# Substitutions in a nanobody designed against RsfS

Target, the bacterial ribosomal silencing factor RsfS: MQDTRDILKLVAETLQEKKGSDIMILEVKDLTLITDYFVIATGNSRIQVQALARHVEEKLEEQGIRPFRVEGLQEAQWVLMDYGTVVVHIFLPEQRQYYNLERLWGDARVITDLIDPV

Starting nanobody (VHH): QVQLVETGGGLVQPGGSLKLSCAASGSISSFYLLGWYRQAPGKQRELVATMLLGAFIYSEDSVKGRFTISRDNAKNTVYLQMNSLKPEDTAVYYCNAVRLSYGVDEYWGQGTQVTVSS

Structure prediction before any mutation:
Amino acid sequence: MQDTRDILKLVAETLQEKKGSDIMILEVKDLTLITDYFVIATGNSRIQVQALARHVEEKLEEQGIRPFRVEGLQEAQWVLMDYGTVVVHIFLPEQRQYYNLERLWGDARVITDLIDPV
Amino acid sequence: QVQLVETGGGLVQPGGSLKLSCAASGSISSFYLLGWYRQAPGKQRELVATMLLGAFIYSEDSVKGRFTISRDNAKNTVYLQMNSLKPEDTAVYYCNAVRLSYGVDEYWGQGTQVTVSS
């Protein structure tokens, strides 16, 4: 998969299928040079955070896509999965509120067309 | 275990400049967030500037255009260049670093006082 949009779609679909909550996609390419998109999601337990991360990794690997790195998976308070143009963040609720990455990117565009309506 | 030590604070006249340094006892290249916070008397600690993934830079609106965060990986040091200082910039300035490994490792320095006064 060579299209960033395809990566975003697979990640968003997987997180939704596995019941991740508060899924948000932020377009940051105009704000930084490191990546183009953040995908942010919440799992309600350490086990769910780990499961969300592993399912994302499995789904992308089925398409031949491996992350440059995955951090934080063992304790699963904040998992970071770096796919280059897409960086996935999966938090426990308390860490999501504390680090509040959305606030840091207040000018970022929110991508809504890949997230099913509630 | 990482120790953070801030230096460079002091007394400065309005309109002046200071450069704060935060020396780390270990490599800073592994930290996802490197940042500067400040706390004025009687107020809550607030974010001043942060650097995500070593390159993405965010500054609060009140300091945008005046303060610049940077780093030197070879010296394991994070900097805050503060220009056009105002009396409302008076505070204790704290260095912060966050790393993901097993979990979330967050470190704070002891702080350095900045006083902007005639």

Residues are numbered sequentially along each chain, not by an antibody scheme. Nothing was measured at the bench: all structures and outcomes came from structure prediction.

## The site

The site spanned target strand residues F38, R69, E71, W78, L80 and H89 and helical residues Y98, Y99, L101, R103 and L104. Target loops added L31, T32, I34, the stretch around G72–Q77, W105 and D107.

The starting binder's CDR1 lay against the strands, and its CDR2 against target I34, L104 and W105. CDR3 ran from the target's G72–E75 loop to Y98 and Y99. Each variant was compared with its parent, the best design at that point.

## The CDR3 flanks and neighbouring loops

Variant V104E, scored against the target, showed a predicted loss in affinity. Binder V104 had rested on target W78 and Y99, and the variant could not be placed with confidence. A carboxylate was probably a poor exchange for a nonpolar group against these rings, since burying a charge costs its hydration.

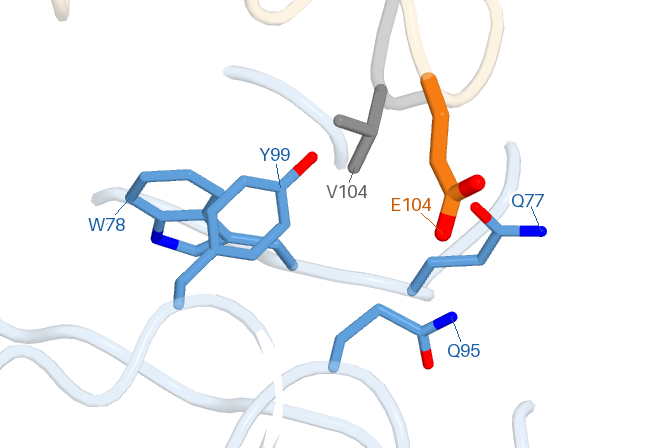
V104E laid onto the parent's pose near target W78 and Y99, with the old side chain gray, the new one orange and target residues blue. The close-ups each come from a single predicted structure, whose polar contacts are dashed; the text goes by what most predictions agree on, which may be fewer bonds.

According to the structural model, V98I with Y102E decreased binding. Binder V98 had touched target Y99, while binder Y102 lay along target Q74 and E75, hydrogen-bonding backbone to backbone with the latter. No reliable pose emerged. A glutamate beside target E75 might have been repelled, or isoleucine might have crowded target Y99; the pair did not separate these possibilities.

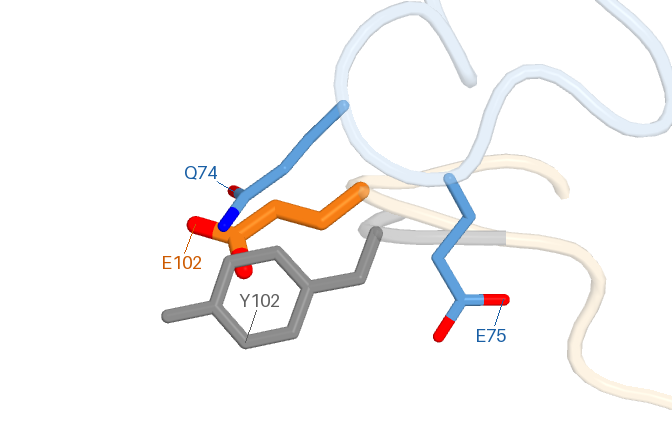
Y102E beside target Q74 and E75.

The sequence containing F56W and Y102N was predicted to bind about as tightly as the parent. Binder W56 covered target L31, T32 and W105, just as phenylalanine had. Binder N102 gave up packing on target E75 but still touched Q74 and kept the backbone hydrogen bond. Unless the effects cancelled, neither position depended on its original ring.

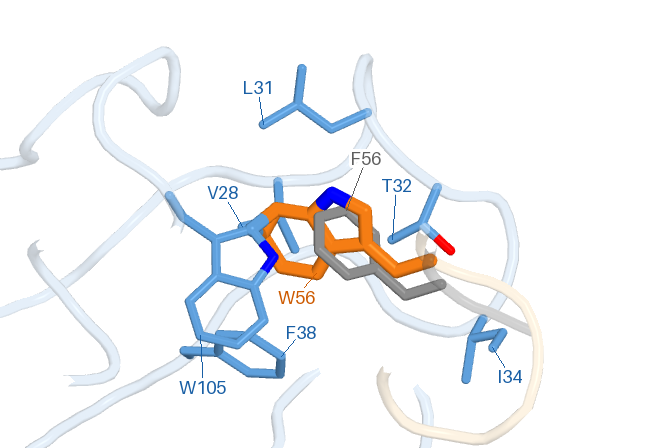
F56W near target L31, T32 and W105.

The binder bearing L33I and E106S fell far short of the parent in predicted binding. Binder L33 had sat against target W78 and Y99, and binder E106 had hydrogen-bonded to target Y98. The variant's pose was too uncertain to interpret. Isoleucine branches closer to the backbone and serine has a much shorter reach, so either could have disturbed this aromatic patch. The starting design remained the parent.

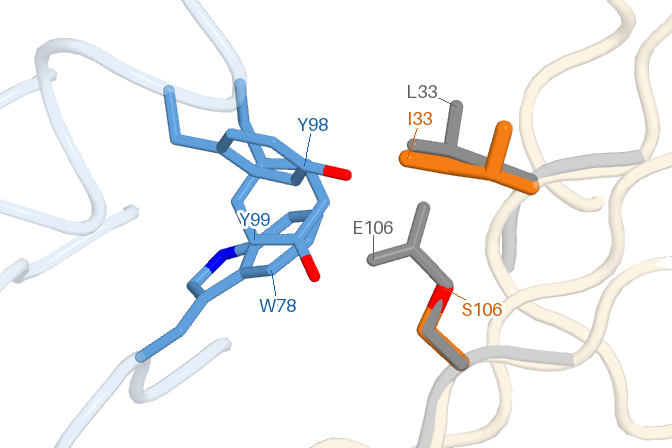
L33I and E106S laid onto the parent's pose, with target W78, Y98 and Y99.

## CDR2 and the tip of CDR3

The computed binding call for L53F was a gain. Binder L53 had reached only target I34, whereas F53 also met target F38, W78, H89 and L101. The larger, flat ring seemed to fill a mostly hydrophobic pocket that leucine had left open. Binder Y32 gained a hydrogen bond to target E71, while binder L33, L52 and F56 lost touch with target W78, F38 and T32, respectively. L53F was carried forward.

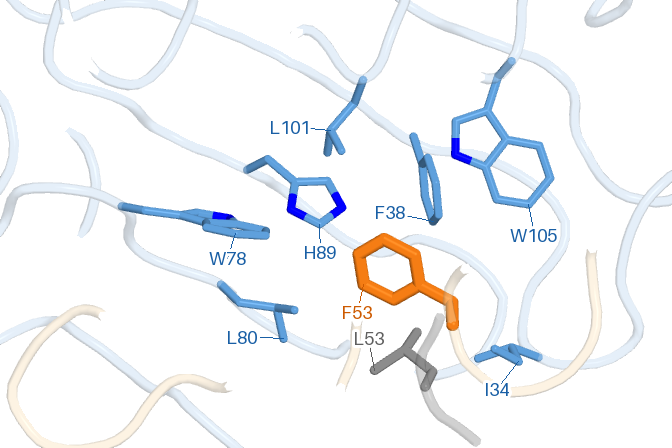
L53F among target I34, F38, W78, H89 and L101.

Variant Y102R, scored against the target, gave a predicted gain in affinity. Arginine preserved the packing on target Q74 and the backbone bond to E75, and added a hydrogen bond to Q74. Its positive charge may also have suited the neighbourhood of target E75, although no salt bridge appeared. This variant became the parent.

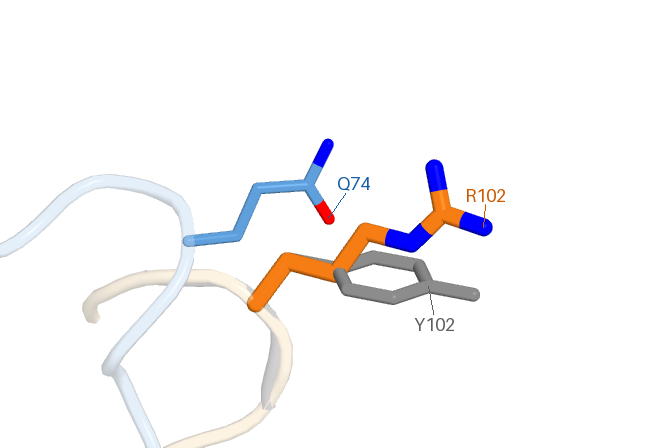
Y102R next to target Q74.

According to the structural model, F56M with Y58R sharply decreased binding. Binder M56 left target L31 for V28, T32 and F38, staying on W105. Binder R58 lost the tyrosine's hydrogen bond to target R103, but bonded to the backbone of target L104 and formed a salt bridge with D107. Meanwhile, the bridge from binder E60 to target R103 disappeared, and binder L52 left target L104. The new contacts apparently did not repay the disruption around this helix, though neither substitution could be blamed individually.

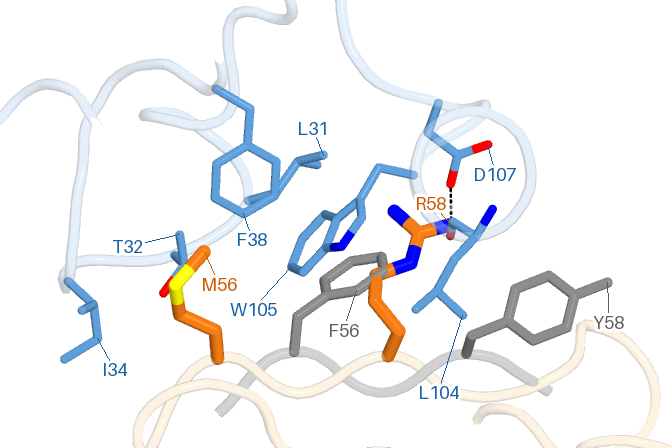
F56M and Y58R with target T32, F38, L104, W105 and D107.

The sequence containing G103S was predicted to bind much more loosely. Binder G103 had only grazed target G72 and E75, whereas serine pressed against E75. Elsewhere, binder L100 lost target L80, binder Y58 lost its bond to target R103, and binder L52 shifted from target L104 to F38. Glycine may have allowed a close approach or a backbone turn that even a small side chain upset.

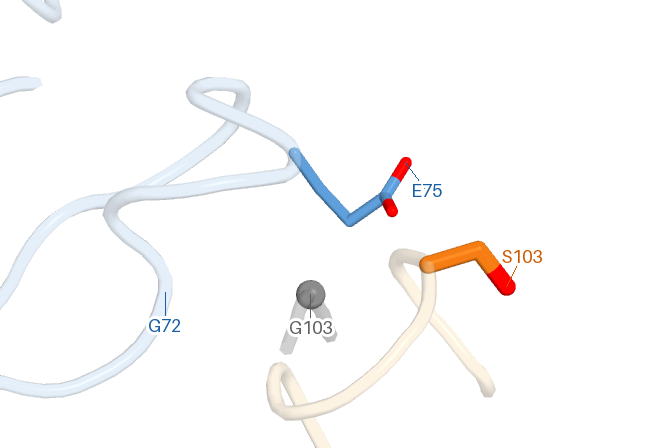
G103S near target G72 and E75.

The binder bearing L52P and F56R outperformed the parent in predicted binding. Binder P52 touched target L104 and W105, as leucine had. Binder R56 stayed on target W105 and traded L31 for a salt bridge with D107, and binder L33 regained target W78. Arginine can lay its chain against a ring while pairing its tip with an acid, and proline may have stiffened CDR2. Their shares of the gain were unresolved, and both were carried forward.

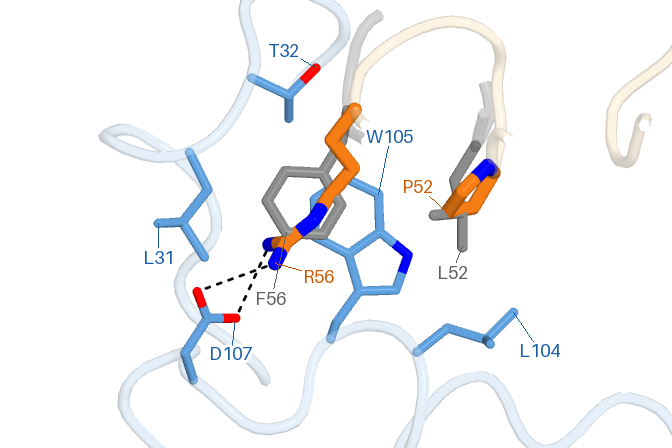
L52P and F56R with target L31, L104, W105 and D107.

## CDR1 and CDR3 along target R69–L80

The computed binding call for L100P was a large loss. Proline still touched target E71, W78 and L80, the same partners as binder L100. However, binder Y32 parted from target E71 and binder F53 from target L80. Proline restricts the backbone and lacks an amide hydrogen, so it may have distorted CDR3 in a way the contacts alone did not reveal.

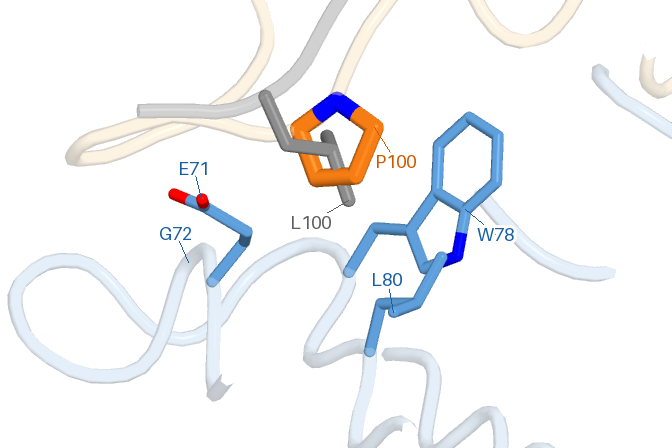
L100P against target E71, W78 and L80.

Variant Y32N, scored against the target, showed essentially no change in predicted affinity. Binder Y32 had hydrogen-bonded to target R69 and E71 and packed against E71 and L80; asparagine merely brushed E71 and L80. Binder F53 also lost target L80, while the backbone of binder A55 gained a bond to target T32. The tyrosine's bonds seemed dispensable, perhaps because water could replace them. Their partial loss was therefore unlikely to explain L100P. The parent kept Y32.

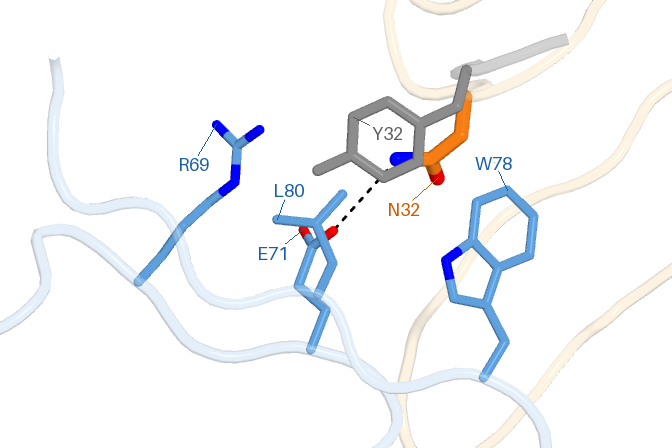
Y32N near target R69, E71 and L80.

According to the structural model, G103N greatly decreased binding. Like serine before it, asparagine leaned on target E75, and this time binder R102 lost a backbone hydrogen bond to target Q74. With side chains of different sizes both costly, the likeliest reading was that the loop needed glycine's compactness or flexibility to align with the target backbone.

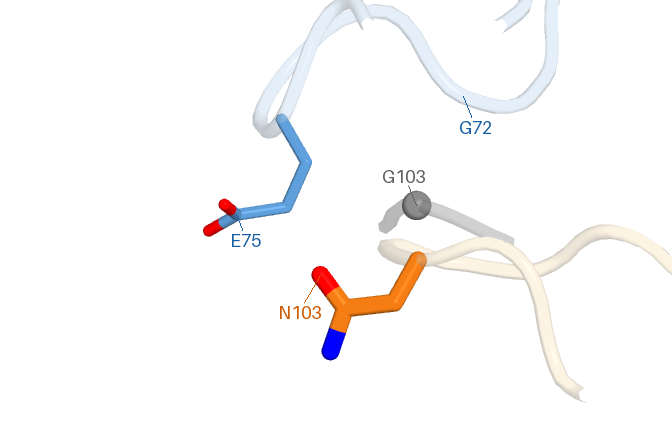
G103N near target G72 and E75.

The sequence containing the reversion R102Y was predicted to bind more loosely. In this parent, arginine and tyrosine both packed on target Q74 and made backbone bonds to Q74 and E75, so the contacts did not explain the difference. The result agreed with the earlier preference for arginine, possibly reflecting longer-range attraction to target E75.

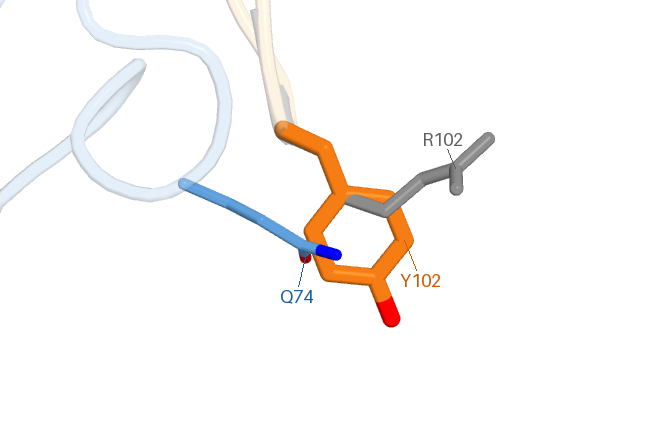
R102Y next to target Q74.

The binder bearing L100V underperformed the parent in predicted binding. Valine kept target E71 and W78 but no longer reached L80. Binder Y32 moved from target E71 to W78, and binder L33 lost W78. Taken with the proline variant, this suggested that leucine's length and shape mattered beyond its being hydrophobic.

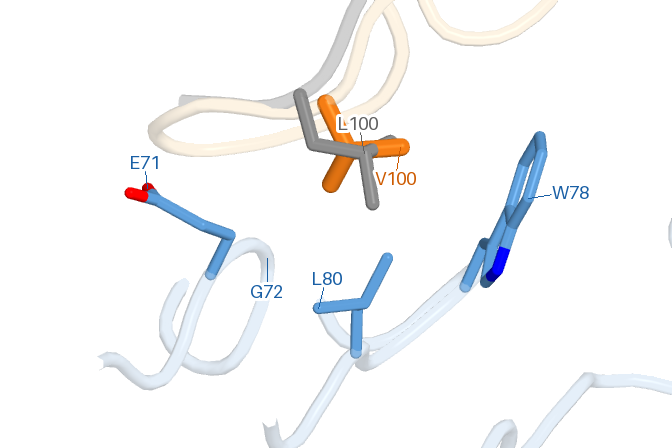
L100V with target E71, W78 and L80.

The computed binding call for Y32G with G103S was a large loss. The variant removed the binder side chain that had met target R69, E71 and L80, added one beside target E75, and yielded no trustworthy pose. G103S had already been very costly alone and could have accounted for the result, leaving the effect of Y32G unknown.

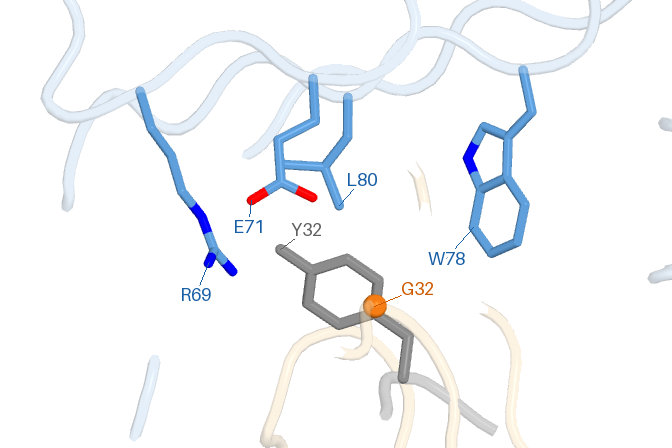
Y32G near target R69, E71 and L80.

## The pocket and its polar rim

Variant F53V with E106M, scored against the target, gave a large predicted loss in affinity. Binder F53 had occupied the pocket lined by target I34, F38, W78, L80, H89 and L101, and binder E106 had hydrogen-bonded to target Y98 and Y99. The model could not settle on a pose. Valine would probably underfill the pocket, and methionine is a poor partner for tyrosine hydroxyls, so either or both could have been responsible.

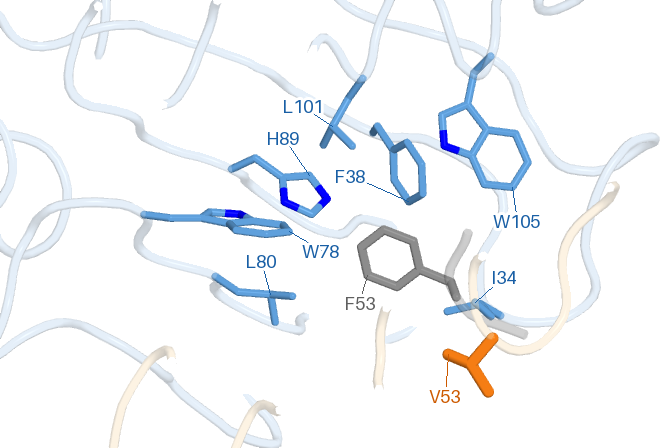
F53V among target I34, F38, W78, L80, H89 and L101.

According to the structural model, S101R left binding about the same. Binder R101 retained serine's backbone hydrogen bond to target G72 and added a salt bridge with target E71. The charge pairing may have only offset the cost of dehydrating and ordering a long side chain. The parent kept S101.

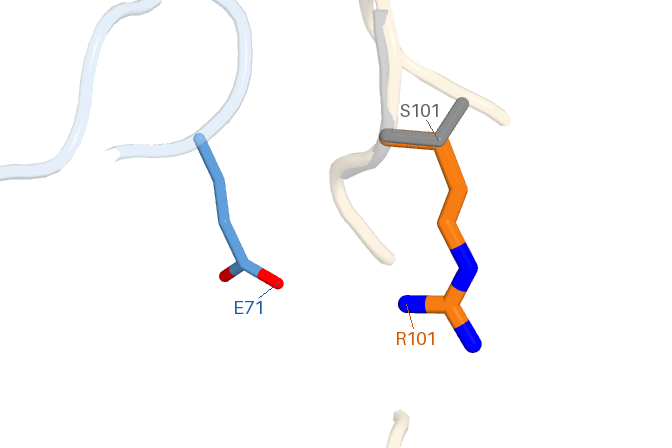
S101R beside target E71.

The sequence containing R56F and G103D was predicted to bind far more loosely. Binder F56 stayed on target W105 and regained L31, but gave up the bridge to D107. Binder D103 hydrogen-bonded to target Q77 yet placed a negative charge against E75, and binder R102 again lost its backbone bond to target Q74. The earlier replacements of G103 made it the stronger suspect, although the cost of R56F was not isolated.

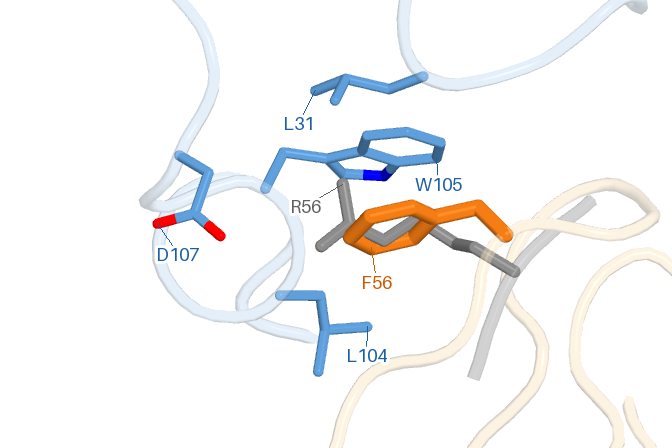
R56F with target L31, W105 and D107.

## What the target favored

The best design carried L52P, L53F, F56R and Y102R. It had a confidently modelled interface and was predicted to bind far better than the starting nanobody.

Final sequence: QVQLVETGGGLVQPGGSLKLSCAASGSISSFYLLGWYRQAPGKQRELVATMPFGARIYSEDSVKGRFTISRDNAKNTVYLQMNSLKPEDTAVYYCNAVRLSRGVDEYWGQGTQVTVSS

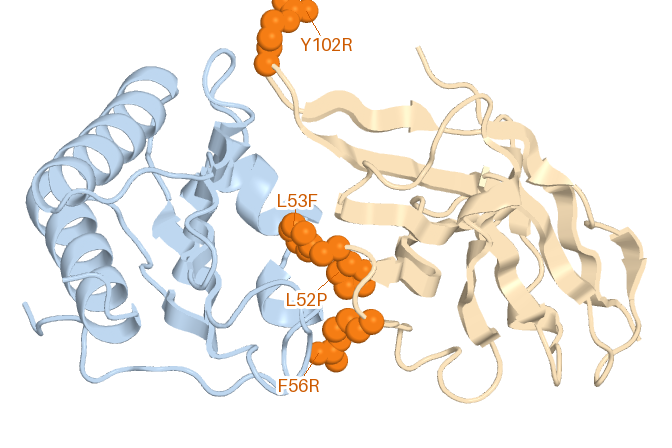
The final complex, with the target pale blue, the binder pale orange and side chains that differ from the start as orange spheres.

The predictions favored a well-filled hydrophobic centre. This meant phenylalanine at binder position 53, among target I34, F38, W78 and L101, and leucine at 100, reaching target W78 and L80. They also favored nonpolar V104 on the binder against target W78 and Y99. Binder L33, V98 and E106 served the same aromatic patch and appeared worth keeping, though they were changed only in pairs.

Along the target's G72–E75 loop, the models favored backbone pairing, with arginine at binder 102 and glycine at 103. Near target L104, W105 and D107, they preferred binder P52 and R56 together, in a design that retained binder Y58 and E60 against target R103. Binder positions 32 and 101 tolerated asparagine and arginine, respectively.

The predictions argued against a side chain at binder 103, proline or valine at 100, and an acid at 104. They also showed that an added salt bridge or hydrogen bond was no guarantee of tighter modelled binding.